Changes to a minibinder against very short patch repair endonuclease

The target was the very short patch repair endonuclease from Actinomycetota.

Target sequence: MSRIRGKDTSIEVMVRRYLFARGLRFRKNDRRYPGHPDVVLPKWHTVVFVNGCFWHMHEGCSKHTMPKSNVEFWTAKLTRNRERDARQHRQLAEMGWRVIVVWECELGKRTREARLERLYGQIVADSGRREDRTS

Starting binder sequence: SLEEIFREMKRIVRDMFYQGDLTRKELELFVRDRLLAKGGESALKYYAEFVKKFTALLKEWEEEEEQ

Backbone model:
Amino acid sequence: MSRIRGKDTSIEVMVRRYLFARGLRFRKNDRRYPGHPDVVLPKWHTVVFVNGCFWHMHEGCSKHTMPKSNVEFWTAKLTRNRERDARQHRQLAEMGWRVIVVWECELGKRTREARLERLYGQIVADSGRREDRTS
Amino acid sequence: SLEEIFREMKRIVRDMFYQGDLTRKELELFVRDRLLAKGGESALKYYAEFVKKFTALLKEWEEEEEQ
């Protein structure tokens, strides 16, 4: 069995479980949105991407390590993916969505709790939206 | 350790898989290149084992997507 054990659960599942436990409801697998964001929260006009650091070329990150061979091939592939990311995020912003990115390196054992708490705060801390929550 | 190297590579392969941007040829290139980066030519003795394990994982993930 090669299933991921608890501490090796996929990072997008970790994020979704946290947000669900905090009472947020969201869409996943919705193909109507550029980039098919890992989390879509219509109530807050917010999408969340949970990005692996190598594949998405996280600048300045120790988890991003360029291959030592086939460098031109991999550079072109990773660069194309980064350009795709930028284009899709721009499209979402033009559609009125706030785009939040959570990086794999921010979800390590020592840092994940603080990052997830910050993510929650980023989503719900819209002063314009607080009026909608008042009874 | 070899387990830690595999786990790091697994996270990367999973990212590529879920973005729909991973071919079989690309998996093989990735495994070879990452093993060389982590342990030089002597690490290539693990190439076939890693490709086998990732191929099984990809099949498992494809089946989960179909559920």
């Amino acid at each position: 069995m090669s299933r991921i054990r608890g501490k090796d659960t996929s990072i997008e599942v970790m994020v979704r479980r946290y947000l669900f436990a905090r009472g947020l409801r969201f869409r996943k697998n919705d193909r109507r949105y550029p980039g098919h964001p890992d989390v879509v929260l219509p109530k807050w006009h917010t999408v969340v991407f949970v990005n692996g650091c190598f594949w998405h070329m996280h600048e300045g990150c120790s988890k991003h390590t360029m291959p030592k061979s086939n460098v031109e091939f991999w550079t072109a592939k990773l660069t194309r993916n980064r350009e795709r990311d930028a284009r899709q995020h721009r499209q979402l912003a033009e559609m009125g969505w706030r785009v939040i990115v959570v990086w794999e390196c921010e979800l390590g054992k020592r840092t994940r709790e603080a990052r997830l708490e910050r993510l929650y705060g980023q989503i719900v801390a819209d002063s314009g939206r607080r009026e909608d929550r008042t009874s | 350790s070899l387990e830690e190297i595999f786990r790091e590579m697994k996270r990367i392969v999973r990212d590529m898989f879920y973005q729909g941007d991973l071919t079989r040829k690309e998996l093989e290139l990735f495994v070879r290149d990452r093993l060389l980066a982590k342990g030089g030519e002597s690490a290539l003795k693990y190439y076939a084992e890693f490709v086998k394990k990732f191929t099984a994982l990809l099949k498992e993930w494809e089946e989960e997507e179909e559920q």

All structures and outcomes here were computed predictions, and none was tested by experiment.

The first mutant changed Q to H at position 19 and F to L at position 54 of the binder. Q19, in the first helix, had rested against target W55 and H56, while binder F54, in the third helix, had no lasting contact with the target. Predicted affinity was essentially unchanged, and the starting design remained the parent sequence. H19 touched H56 but not W55, and the binder shifted so that its M16 met target F54. The loss and the gain may have offset each other.

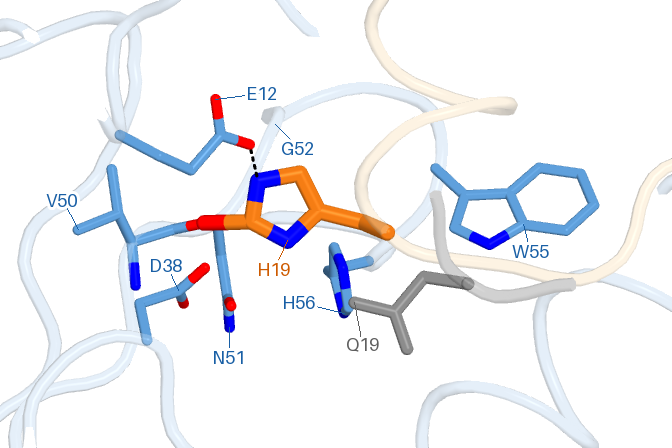
Q to H at position 19, with the old side chain gray, the new one orange, and target residues including W55 and H56 blue. In every panel, a dashed line is a polar contact in that particular model; the text goes by what most predictions agree on, which may be fewer bonds.

The next mutant changed I to K at position 12 and E to L at position 60. Binder I12, in the first helix, had packed against target F54, and E60, in the third, against target R3. Predicted affinity fell, and both changes were dropped. The binder could no longer be placed reliably on the target. A charged lysine probably suited the nonpolar contact with F54 poorly, although its effect was not separated from that of L60.

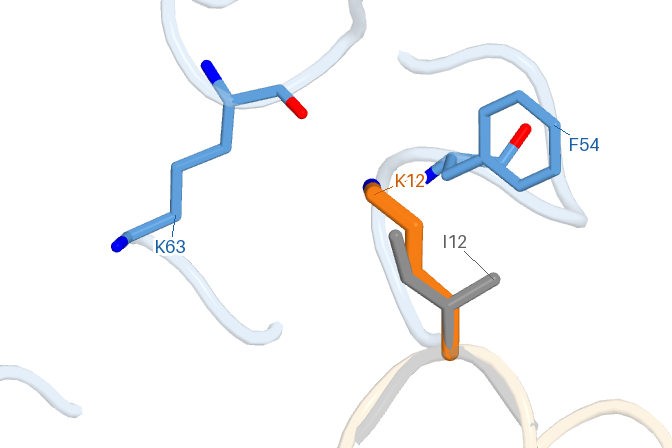
I to K at position 12, overlaid on the parent's pose beside target F54 and K63.

R to V at position 34 came with E to Y at position 60. Binder R34, in the second helix, had only grazed target T65, and E60 had lain against target R3. Predicted affinity held about level, so the parent sequence stayed. In a shifted pose, V34 brushed target P67, Y60 had no regular partner, and binder M16 reached target W74. The contact with R3 therefore seemed dispensable.

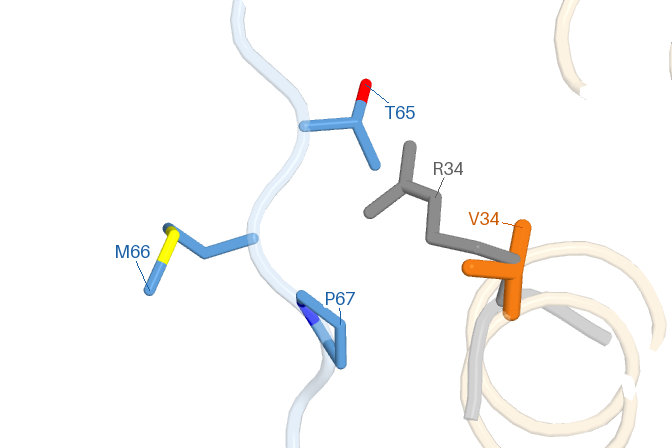
R to V at position 34, near target T65, M66 and P67.

Two changes in the second helix followed, D to H at position 33 and A to S at position 37. Binder D33 had hydrogen bonded to target S69, N70 and W74, whereas A37 had no persistent contact. The pair made little difference to predicted affinity and was not kept. H33 gave up the hydrogen bonds and lay against target P67, S37 stayed free, and binder M16 gained contact with W74. The new packing may have compensated for the lost bonds.

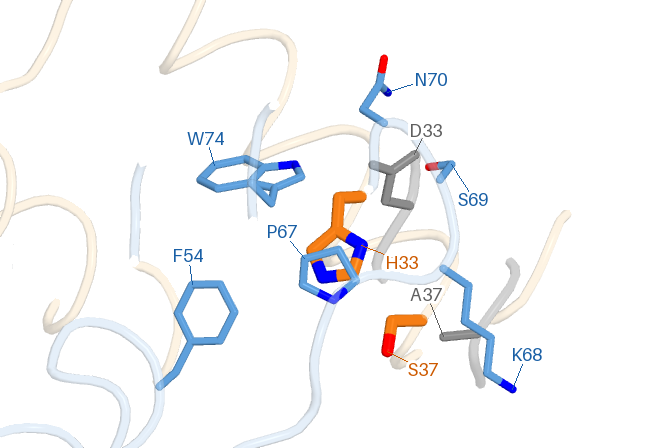
D to H at position 33 and A to S at position 37, with target P67, S69, N70 and W74.

Another mutant changed F to W at position 30 and E to W at position 64. Binder F30, in the second helix, had packed against target W74, while E64, in the third, had not engaged the target. There was a fall in predicted affinity, and the parent sequence was retained. No dependable arrangement of the complex emerged. The larger ring at position 30 may have crowded W74, but an effect of W64 could not be excluded.

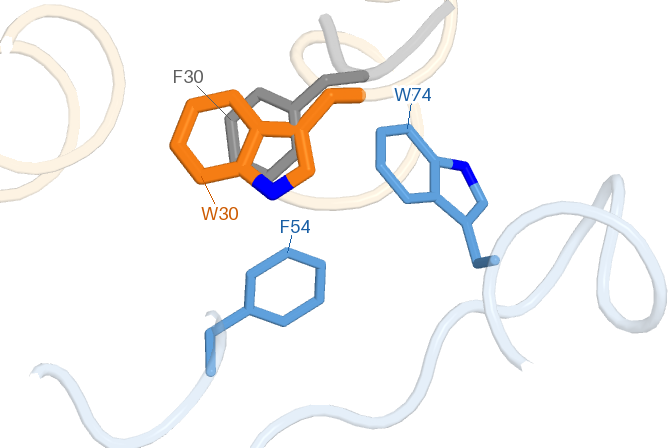
F to W at position 30, beside target F54 and W74.

D to L at position 33 was made alone, replacing the binder aspartate that bonded to target S69, N70 and W74. Predicted affinity fell, and the aspartate stayed. The mutant's position on the target was uncertain. Leucine is close to aspartate in size but cannot hydrogen bond through its side chain, and it apparently lacked whatever compensation the polar histidine ring had offered.

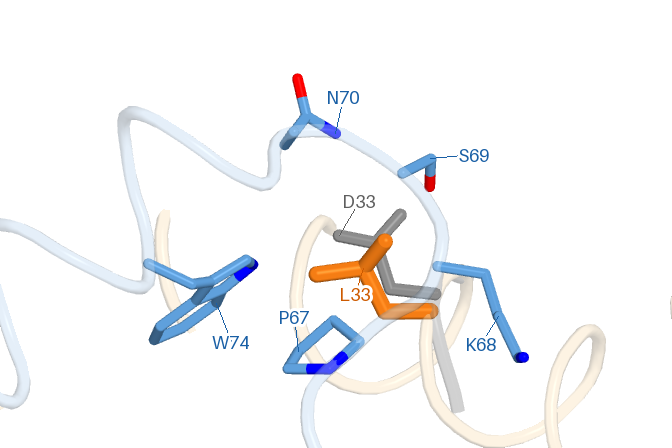
D to L at position 33, overlaid on the parent's pose near target S69, N70 and W74.

F to D at position 30 replaced the binder ring that had leaned on target W74. This lowered predicted affinity and was discarded. The prediction did not settle on a binding mode. A small charged group would probably cover the tryptophan poorly and be costly to remove from water.

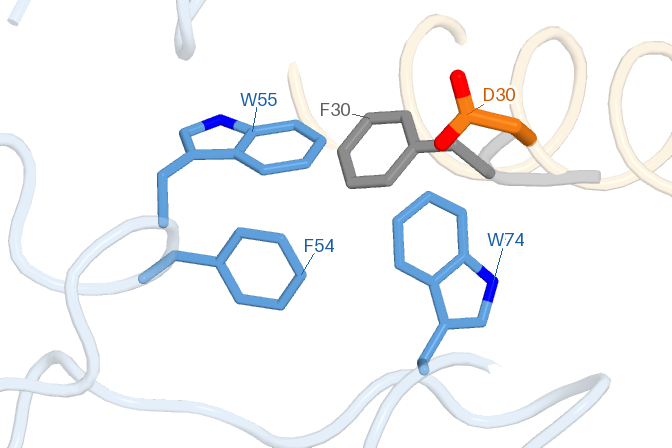
F to D at position 30, with target F54, W55 and W74.

A to E at position 37 altered a second-helix site that had no stable target contact. Predicted affinity stayed much the same, and the parent sequence kept its alanine. The longer glutamate skimmed the target loop from T65 to K68, apparently too lightly to matter.

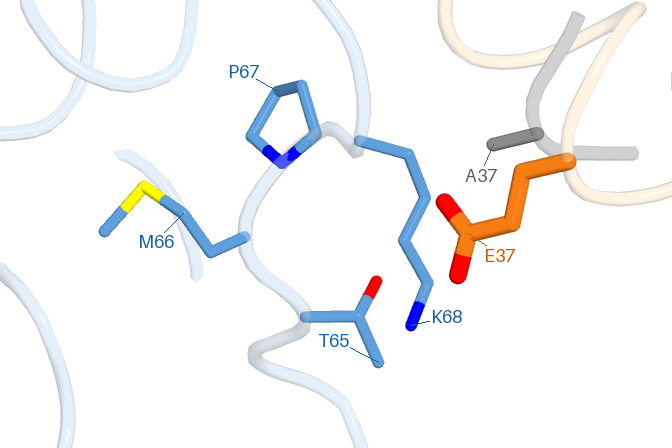
A to E at position 37, alongside target T65, M66, P67 and K68.

The next change was L to M at position 29, where the leucine in the binder's second helix had packed against target N70 and F73. Predicted affinity rose, and this mutant became the parent sequence. M29 kept the same partners, but the pose moved. Binder R11 now packed against target E104, and binder R14 lay against target K7 and hydrogen bonded to its backbone. The more flexible methionine may have let the first helix settle differently.

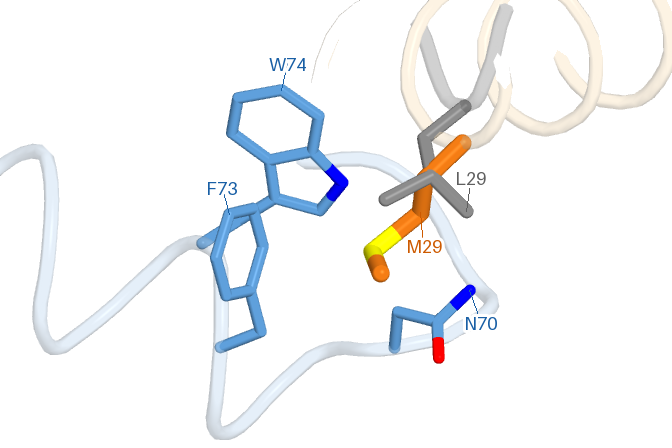
L to M at position 29, with target N70, F73 and W74.

R to S at position 11 was then paired with W to Y at position 61. Binder R11, in the first helix, had touched target T9 and formed a salt bridge with target E104, and W61, in the third, had rested on target G6. With these changes predicted affinity fell, so neither was carried forward. S11 lost hold of the target, and Y61 only brushed target I4. As the binder moved, its K10 gained a salt bridge to target D8, but its R14 left target K7 and T9. Either smaller side chain could have loosened the interface.

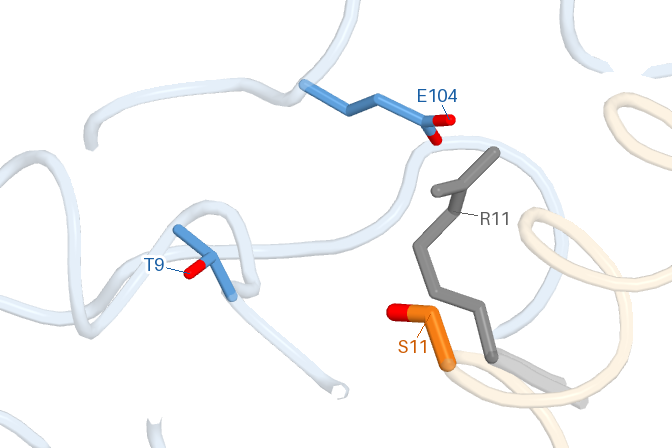
R to S at position 11, near target T9 and E104.

Q to L at position 19 replaced a binder glutamine that now packed against and hydrogen bonded to target W55, with its backbone bonded to target R84. Predicted affinity fell steeply, and the change was rejected. No trustworthy pose was found. Since histidine had been tolerated earlier, the site seemed to need a side chain capable of polar bonds.

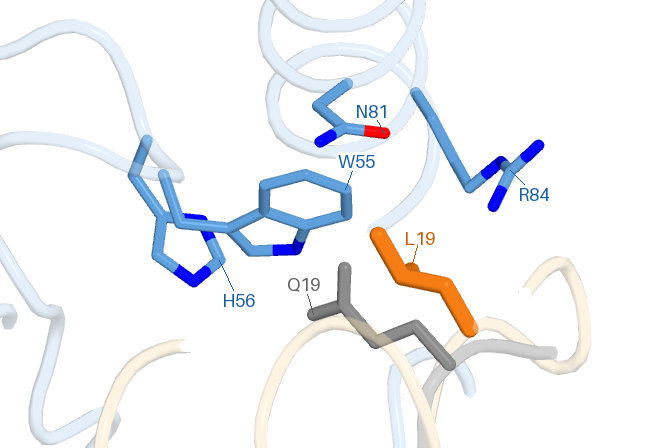
Q to L at position 19, with target W55, H56, N81 and R84.

The following mutant changed R to Q at position 11 and Q to K at position 19. Binder R11 had contacted target T9 and E104, and Q19 target W55 and R84. A rise in predicted affinity made this the new parent sequence. In a shifted pose, Q11 packed against target I11 and hydrogen bonded to its backbone. K19 formed salt bridges with target E12 and D38, bonded to the backbone of target V50, and kept the backbone bond to R84. Binder R14 also met target S10, and binder F30 met target F54. Lysine plausibly suited the acidic site, though neither change was tested alone.

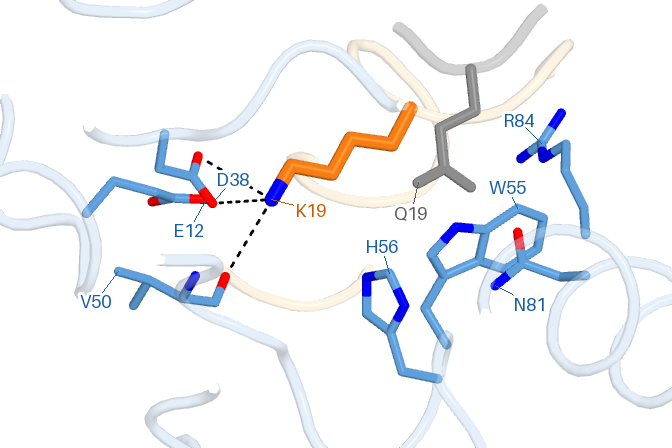
Q to K at position 19, with target E12, D38, V50, W55 and R84.

M to F at position 16 was combined with E to W at position 26. Binder M16, in the first helix, had packed against target W55 and W74. E26, in the second, had touched target F73 and formed a salt bridge with target K77. The fall in predicted affinity was large, and the parent sequence stood. The complex could not be modelled with confidence. A rigid ring may have fitted poorly against the tryptophans, the lost charge pair may have mattered, or both.

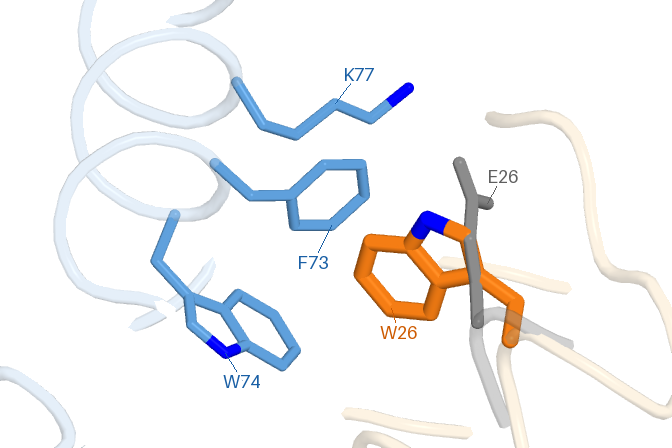
E to W at position 26, beside target F73, W74 and K77.

Next came R to T at position 32 and D to N at position 33. Binder R32 had no regular target partner, while D33 had packed against target P67 and S69 and bonded to S69, N70 and W74. Predicted affinity fell sharply, and both changes were set aside. T32 remained unengaged, and N33 made only glancing contacts. Binder K19 lost its bridge to target E12, although binder D15 gained a bond to the backbone of target G52. The hydrogen bond donors around position 33 probably preferred a charged acceptor to a neutral amide, but threonine may also have weakened the helix.

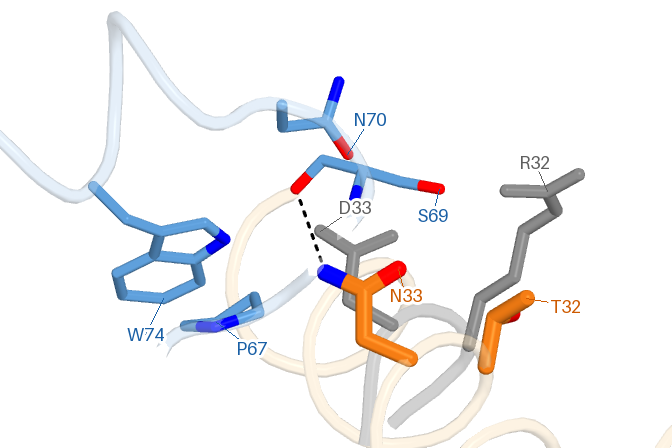
D to N at position 33 and R to T at position 32, with target P67, S69, N70 and W74.

K to R at position 10 replaced a first-helix lysine that had scarcely reached target K7. Predicted affinity rose, and R10 joined the parent sequence. It hydrogen bonded to the backbone of target D8, perhaps helped by arginine's longer reach. Binder R7 bonded to the backbone of target K7, binder R14 packed against target E12, and binder E65 paired with target R31. These gains apparently outweighed the loss of binder K19's bridge to E12 and binder F30's contact with target F54.

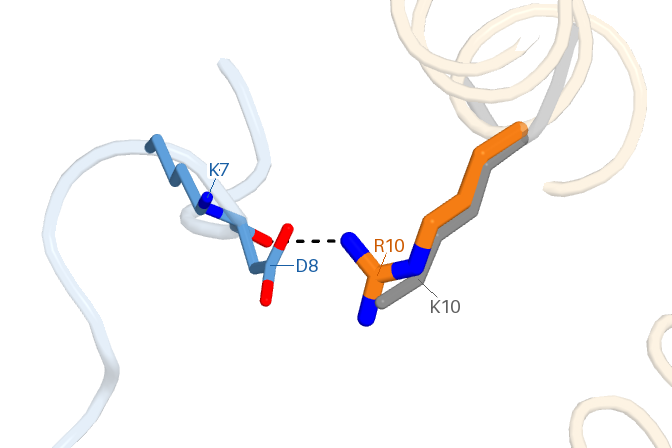
K to R at position 10, near target K7 and D8.

L to K at position 57 altered a third-helix residue with no sustained target contact. Predicted affinity fell a long way, so the leucine was kept. K57 did not engage the target either. Elsewhere, the binder gained hydrogen bonds to target E12 and G52 but lost contacts at target K7, S10 and S69, and its R14 approached the similarly charged target R16. Contacts at position 57 did not explain the result, though the leucine may have supported the binder's own fold.

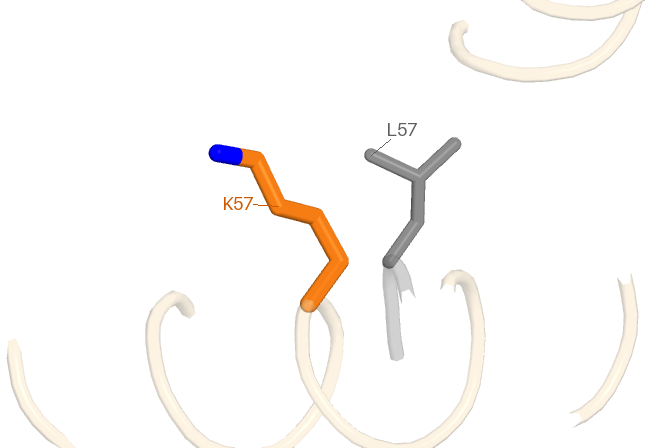
L to K at position 57, with no target residue near enough to draw.

M to L at position 29 was made together with R to Y at position 34. Binder M29 had packed against target N70, F73 and W74, while R34 had lightly touched target F54 and T65. Predicted affinity rose, and both changes were kept. L29 retained F73 and W74, and Y34 packed against target F54 and hydrogen bonded to target H64. Binder I12 also reached H64, and binder F30 regained F54. Tyrosine's ring and hydroxyl offered a plausible explanation, but its effect was not isolated from the return to leucine.

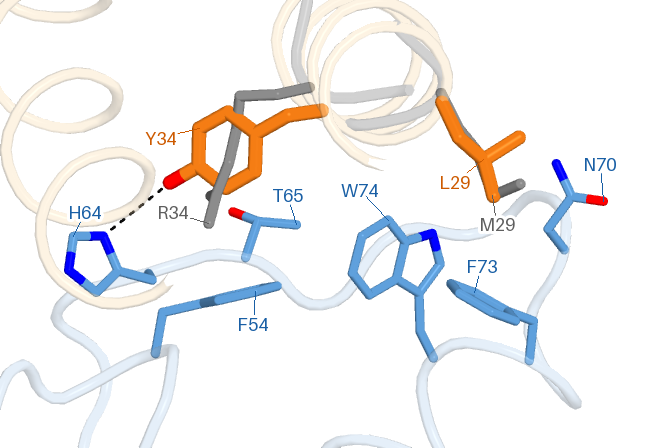
M to L at position 29 and R to Y at position 34, with target F54, H64, F73 and W74.

That mutant was the best design overall, with a confidently modelled interface and a predicted affinity far above that of the start. It differed from the starting binder in carrying R10, Q11, K19 and Y34.

Final binder sequence: SLEEIFREMRQIVRDMFYKGDLTRKELELFVRDYLLAKGGESALKYYAEFVKKFTALLKEWEEEEEQ

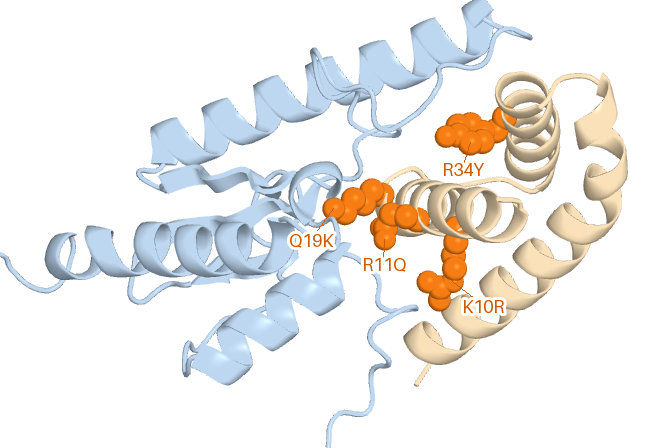
The whole final complex, with the target pale blue, the binder pale orange, and side chains that differ from the start as orange spheres.

The predictions favored a binder whose first two helices covered target F54, W55, F73 and W74 with nonpolar side chains. These were I12, M16, leucine or methionine at position 29, F30 and Y34, which also bonded to target H64. Around them, the favored polar groups were lysine at position 19 facing target D38, glutamate at 26 facing target K77, and aspartate at 33 accepting hydrogen bonds from target S69, N70 and W74. Binder R10, Q11 and R14 supplied long hydrogen-bonding side chains along the target stretch from D8 to E12.

The predictions disfavored leucine at binder position 19 or 33, aspartate at 30, and lysine at 57, even though that site lay outside the interface. Less certainly, because they came in paired changes, they also argued against bulkier rings at 16, 26 and 30, serine at 11, lysine at 12 and asparagine at 33.